Student: The target is bacterial translation initiation factor IF-3, or possibly one domain of it, and the binder is a nanobody, numbered sequentially along its chain.

Target: MTLRARINNQIRVPEVRVIDDAGKMVGIMKTEEALALAREKEVDLVEISPQAKPPVVKLLNYDKYRYQQEKAAQEAKKKVKKVTMKGIRLSIRIGEHDLNFKSKQTVEFVQEGNKVKVDVVMRGREQAHPELAFDLIKKFQSLITIPFIKEAGPTKMGNTVSIIIGPQSK

Starting nanobody: QVQLQESGGGLVQPGGSLRLSCAASGTISKRSSMGWYRQAPGKERELVASIFSLGNTYYAESVEGRFTISRDNVKNTLYLQMNSLKPEDTAMYYCRDRLSGSWGQGTQVTVSS

Predicted structure:
Amino acid sequence: MTLRARINNQIRVPEVRVIDDAGKMVGIMKTEEALALAREKEVDLVEISPQAKPPVVKLLNYDKYRYQQEKAAQEAKKKVKKVTMKGIRLSIRIGEHDLNFKSKQTVEFVQEGNKVKVDVVMRGREQAHPELAFDLIKKFQSLITIPFIKEAGPTKMGNTVSIIIGPQSK
Amino acid sequence: QVQLQESGGGLVQPGGSLRLSCAASGTISKRSSMGWYRQAPGKERELVASIFSLGNTYYAESVEGRFTISRDNVKNTLYLQMNSLKPEDTAMYYCRDRLSGSWGQGTQVTVSS
Repeated sequence: MTLRARINNQIRVPEVRVIDDAGKMVGIMKTEEALALAREKEVDLVEISPQAKPPVVKLLNYDKYRYQQEKAAQEAKKKVKKVTMKGIRLSIRIGEHDLNFKSKQTVEFVQEGNKVKVDVVMRGREQAHPELAFDLIKKFQSLITIPFIKEAGPTKMGNTVSIIIGPQSK
Repeated sequence: QVQLQESGGGLVQPGGSLRLSCAASGTISKRSSMGWYRQAPGKERELVASIFSLGNTYYAESVEGRFTISRDNVKNTLYLQMNSLKPEDTAMYYCRDRLSGSWGQGTQVTVSS
């Protein structure tokens, strides 16, 4: 799968559906006739839908088309943020101020489209009381002020109780 | 290989109509792709209308809605019906068989204001 479209003599199918440079449907014709039309209009014949039956081609200036496609792809890459799993770690003894701070961080991550894994790590004798970690996760969820979905958990794995939350899909 | 002869041109008032004919005197392929072209003094020859081997048509923007290309394969004749003629349509009109590359000698259309 290449992003480079076939043009002009690279288009080897017997028939094509032609769209002109103004976007008007011309219709199905033999490829050699479409090539002749392109030459007469001093434009290129560019295959825009190779999987259509017959393939769809367009009369257009190929250099301008490539420039516009490259510009659009560059703009799309700028808008796509890296979507990652962000980690937030809580201790059972976390203070209320720090808990609120981490909830705000979680909101920001979710608003940016990331998934957030929230871990409550139990240390020493805290492991005898996993209910405290589950309670903390419930409290933490109540501090998340935006819509979210619970993708996994809460689940205890060893000394850690974890939940994964993410953006609410539209 | 194909010899083409245009006829039907002439002098006409704005808003008038003409029908151009292009008779072929050689063997025309049933798959021929044909067109009408025009050349005004001091300008390059331009495509006016096309008819393709599968029967679909294509028109220059400047003539769309006013001109109609058609073909009679029995008579080996290409037509251009020109309605609502304008002074800007004044030109020498040529027919062409695209597959052979043959051109006709042309017929003059003059639209006087």

Where is the site?

Tutor: It spans target strand residues E15 and V26 to K30, loop residues D20 and K24, and helical E33, L37, E40 and K41. All structures and mutation effects here come from computed predictions, not measurements. Each trial is compared with the baseline, the best design so far.

Student: What do S53Y, L54G and R98M do to the starting design?

Tutor: Together they are predicted to be strongly deleterious. In the binder's CDR2, S53 hydrogen-bonds to target E33 and L54 rests against target I28 and M29, while R98 in CDR3 forms a salt bridge with target E40. The variant has no reliable placement, so its contacts are unknown, and any of the three could be responsible.

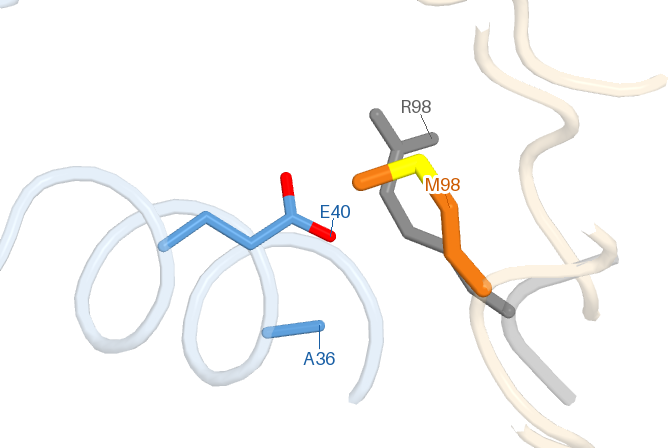
R98M near target A36 and E40, overlaid on the baseline pose, with the old side chain gray, the new one orange and target residues blue. The close-ups each come from a single predicted structure, whose polar contacts are dashed; the text counts only contacts that most of the models share.

Student: What about S33G, S53K and L54Y?

Tutor: This trial scores far below the baseline, with no dependable pose. Binder S33, in CDR1, lies against target E33. Glycine removes that side chain while both CDR2 residues grow, and these effects can't be separated.

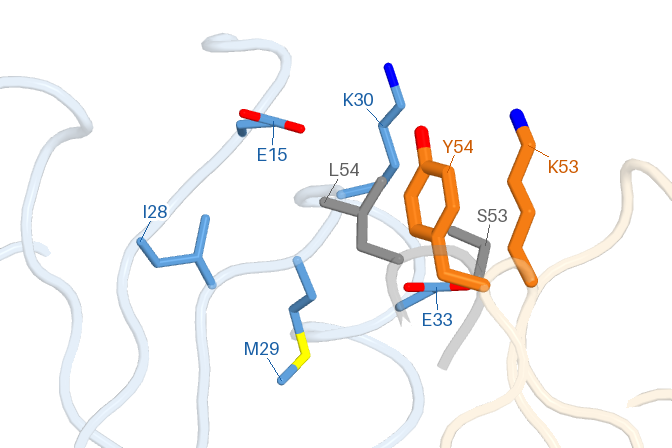
L54Y and S53K with target E15, I28, M29, K30 and E33.

Student: And F52M alone?

Tutor: It is predicted to be highly deleterious. F52, in CDR2, sits against target M29, E33 and L37, and with methionine the docking becomes uncertain. Both are hydrophobic, so I infer that the patch prefers a broad, rigid ring to a flexible chain.

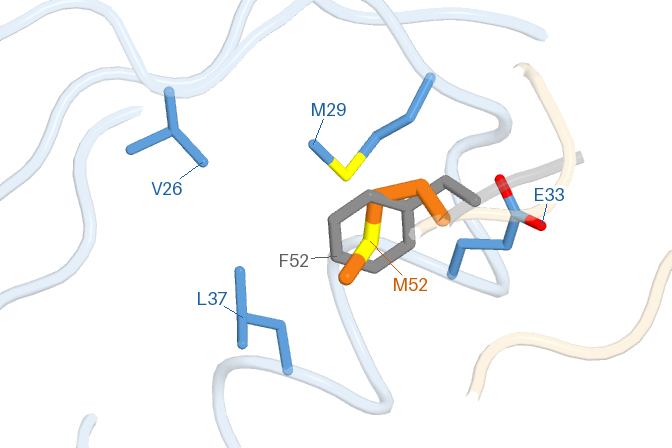
F52M with target V26, M29, E33 and L37.

Student: How does F52L fare with S33L?

Tutor: The pair falls far below the baseline and yields no trustworthy pose. Losing the ring again may matter, but leucine at binder position 33 could also crowd target E33.

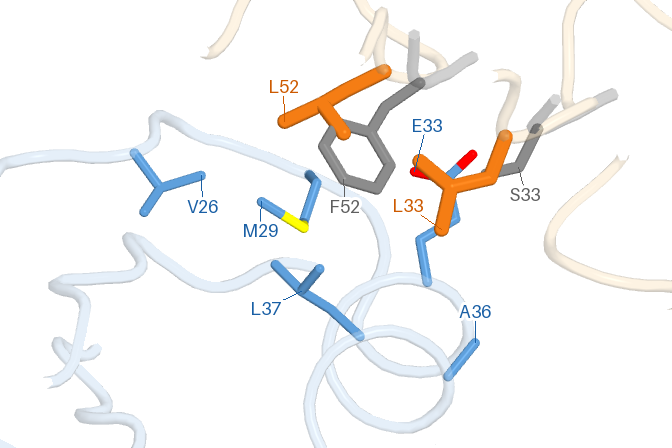
F52L and S33L with target V26, M29, E33, A36 and L37.

Student: What happens with S53D and L99T?

Tutor: The prediction is strongly deleterious, and the placement is unresolved. L99, in CDR3, only grazes target E32. Aspartate at 53 would put a negative charge beside target E33, so repulsion is plausible, though this trial doesn't isolate it.

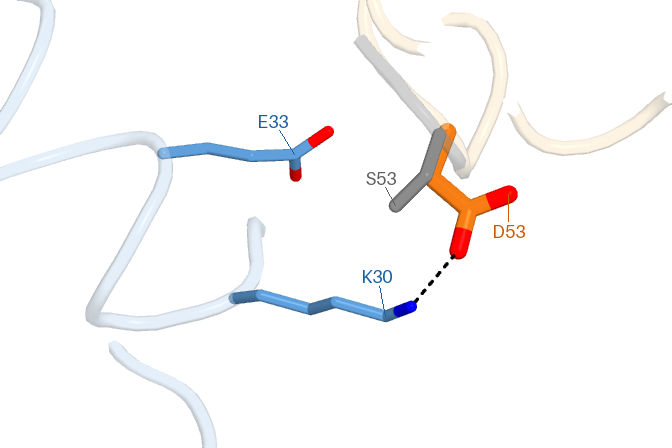
S53D with target K30 and E33.

Student: Then S53K by itself, with the opposite charge?

Tutor: It scores far below the baseline. Serine hydrogen-bonds to target E33 through both backbone and side chain, whereas lysine gives no convincing pose. A short, neutral hydrogen-bond donor probably fits here better than a long chain, even one of complementary charge.

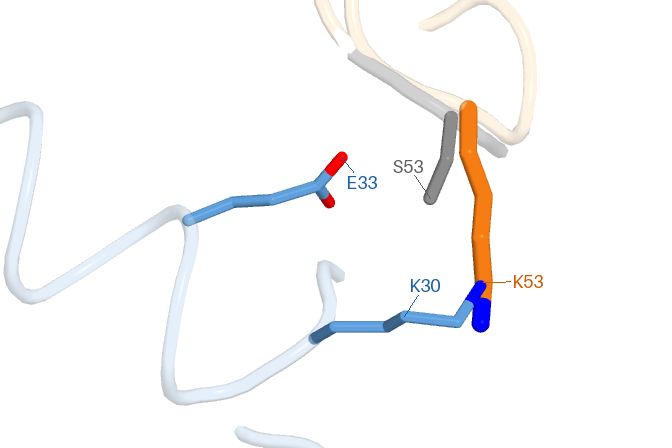
S53K overlaid on the baseline pose, with target K30 and E33.

Student: What does Y58F do?

Tutor: It is predicted to be deleterious, though less severely. Y58, in CDR2, contacts target D20, V26, L37 and K41, hydrogen-bonding to D20 and K41. Phenylalanine lacks only the hydroxyl, yet its pose is uncertain, which suggests that this polar tip helps anchor the ring.

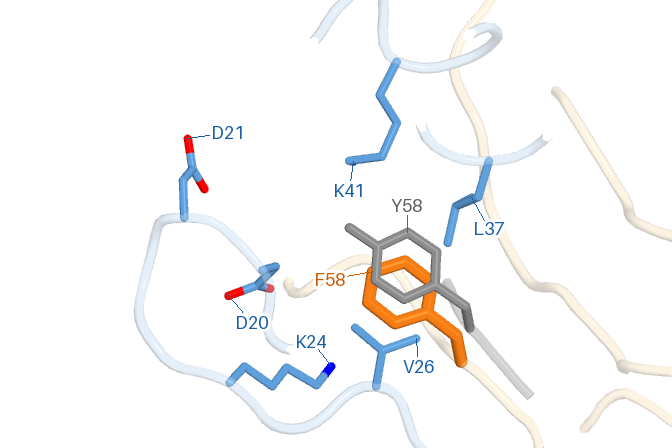
Y58F with target D20, D21, K24, V26, L37 and K41.

Student: And R31A with N56L?

Tutor: That variant ranks far below the baseline, without a settled pose. R31, in CDR1, hardly reaches target E33, but N56, in CDR2, hydrogen-bonds to the backbone of target V26. A leucine side chain can't do that, which may explain the drop, although R31A could contribute.

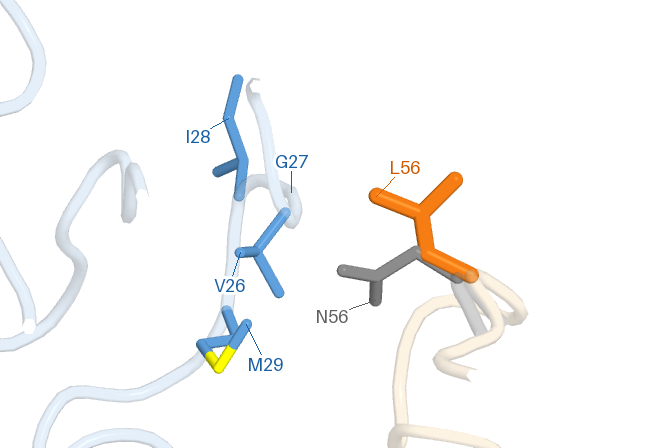
N56L with target V26, G27, I28 and M29.

Student: How about S53Y with Y58K?

Tutor: They are predicted to be very deleterious, and no reliable complex emerges. Tyrosine is bulky for serine's place beside target E33, and lysine gives up the ring against target V26 and L37 while bringing positive charge near K41. Either might be enough.

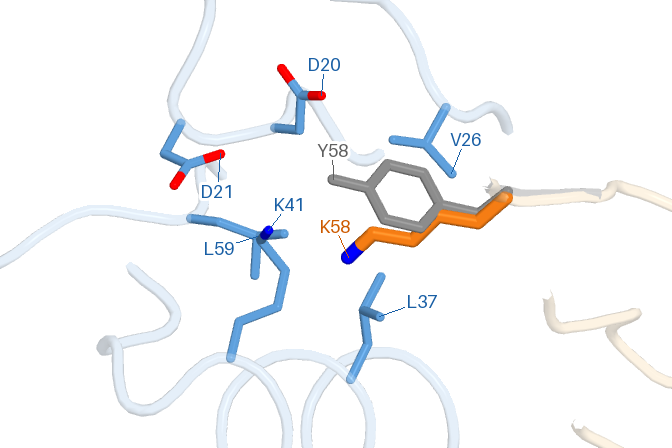
Y58K overlaid on the baseline pose, with target D20, D21, V26, L37, K41 and L59.

Student: What about S33A and R98K?

Tutor: This pair is predicted to be beneficial and becomes the baseline. A33 lies against target E33 as serine did, and K98 keeps the salt bridge to target E40. Small size and positive charge are preserved, but the unchanged contacts don't explain the gain or show which mutation provides it.

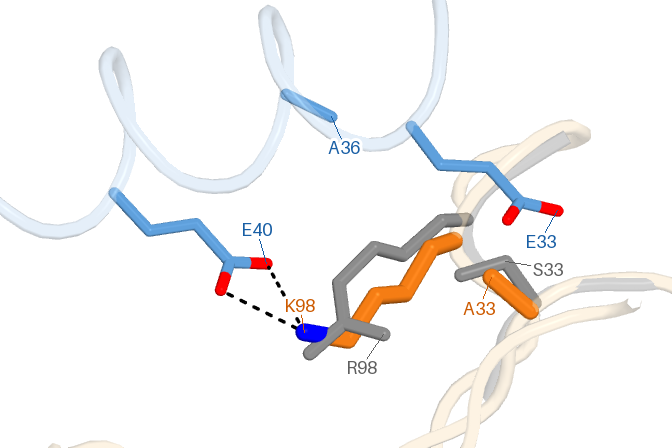
R98K and S33A with target E33, A36 and E40.

Student: From there, what do L54G and K98R do?

Tutor: They score far below the new baseline, with no credible pose. Arginine at 98 already paired with target E40 in the starting design, so I suspect the glycine more. It strips away the side chain covering target I28 and M29 and may loosen the loop.

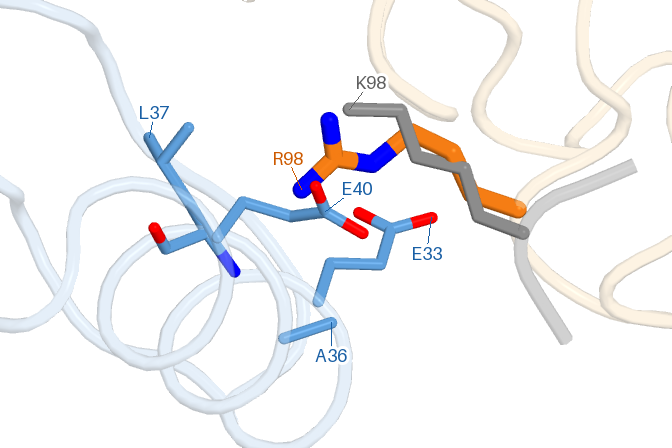
K98R with target E33, A36, L37 and E40.

Student: And N56S?

Tutor: It is predicted to be strongly beneficial and is carried forward. Asparagine's hydrogen bond to the target V26 backbone gives way to one from serine to the I28 backbone, plus packing against G27. Binder L54 also gains contact with target E15, while Y58 loses its packing against D20. The shorter polar side chain probably lets CDR2 settle closer to the strand.

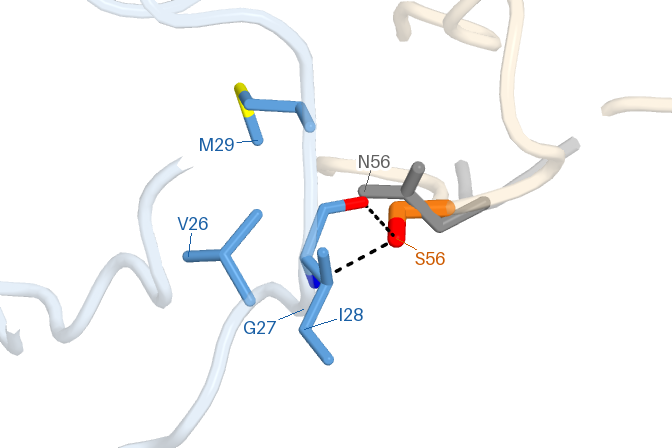
N56S with target V26, G27, I28 and M29.

Student: What is the effect of Y58E?

Tutor: The design drops far below the baseline. Here Y58 lies against target V26, L37 and K41 and hydrogen-bonds to K41. Glutamate could in principle pair with that lysine, but no firm pose results. It likely covers the hydrophobic residues poorly, and target D20 may repel it.

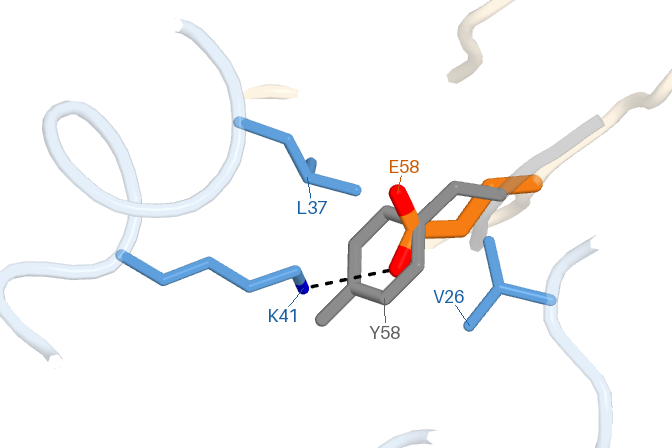
Y58E with target V26, L37 and K41.

Student: What about A33S, L54F and S56G?

Tutor: The combination is predicted to be strongly deleterious, leaving the docking undetermined. It restores serine beside target E33, enlarges the leucine touching target E15 and M29, and removes the hydroxyl facing the I28 backbone. No single mutation can be blamed.

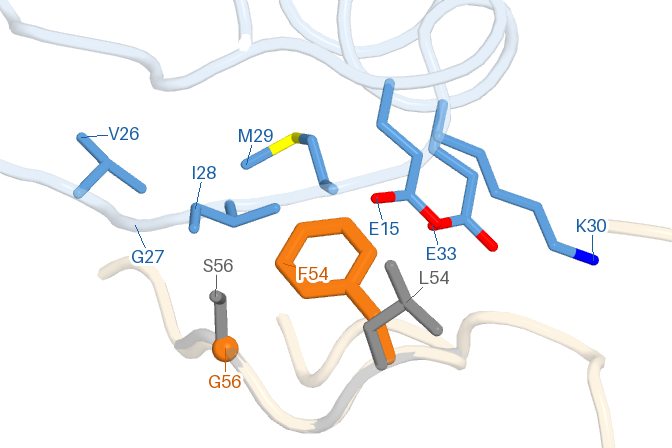
L54F and S56G overlaid on the baseline pose, with target E15, V26 to K30 and E33.

Student: And S53T, T57V and L99A?

Tutor: These score above the baseline and are kept. T53 retains both hydrogen bonds to target E33 and adds packing against it, plausibly through its extra methyl group. Binder position 57, in CDR2, still just brushes target V26, and position 99 has no consistent contact before or after. Elsewhere, S56 now touches target V26, and Y58 regains its packing against D20. Threonine is an appealing explanation, but the credit belongs to the set.

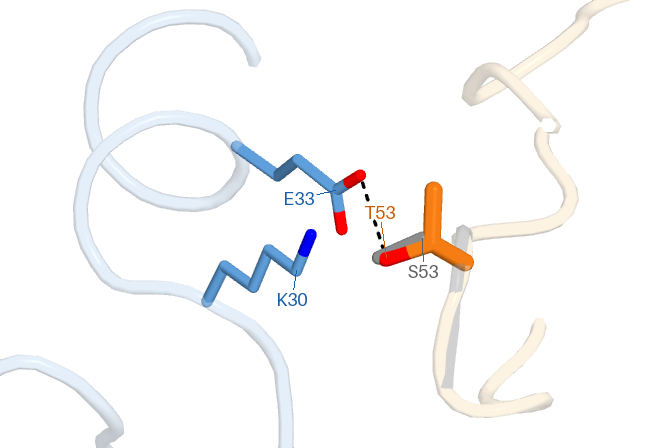
S53T with target K30 and E33.

Student: Which design is best overall?

Tutor: The one carrying S33A, S53T, N56S, T57V, R98K and L99A. It scores far above the start and has a confidently predicted interface.

Final nanobody: QVQLQESGGGLVQPGGSLRLSCAASGTISKRSAMGWYRQAPGKERELVASIFTLGSVYYAESVEGRFTISRDNVKNTLYLQMNSLKPEDTAMYYCRDKASGSWGQGTQVTVSS

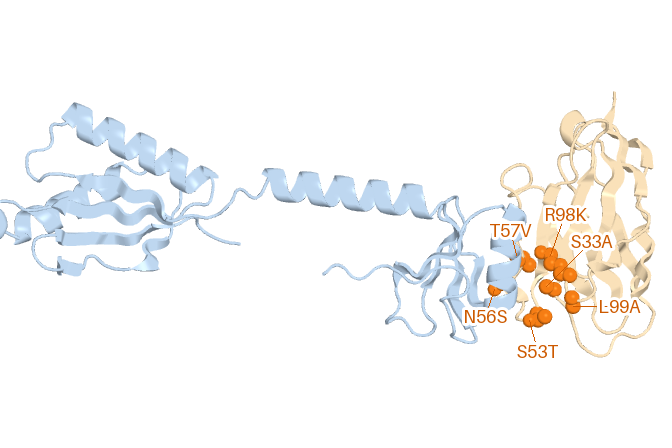
The final complex, with the target pale blue, the binder pale orange and side chains that differ from the start as orange spheres.

Student: So what does this target want from a binder?

Tutor: The predictions favor an interface centered on CDR2, with phenylalanine at 52 against target M29 and L37, and tyrosine at 58, whose ring covers V26 and L37 while its hydroxyl reaches K41. They favor short hydroxyl side chains at 53, for target E33, and at 56, for the strand backbone. Leucine at 54 and a small residue at 33 also appear suitable, though those positions only change alongside others.

Around that core, binder R96 and K98 form salt bridges with target E40, framework Y37 hydrogen-bonds to it, and framework E64 pairs with target K24. Of these, only position 98 is varied.

The predictions argue against losing either aromatic ring or the Y58 hydroxyl, and against charged or bulky residues at 53. More tentatively, they disfavor glycine or aromatics at 54 and residues without a polar side chain at 56.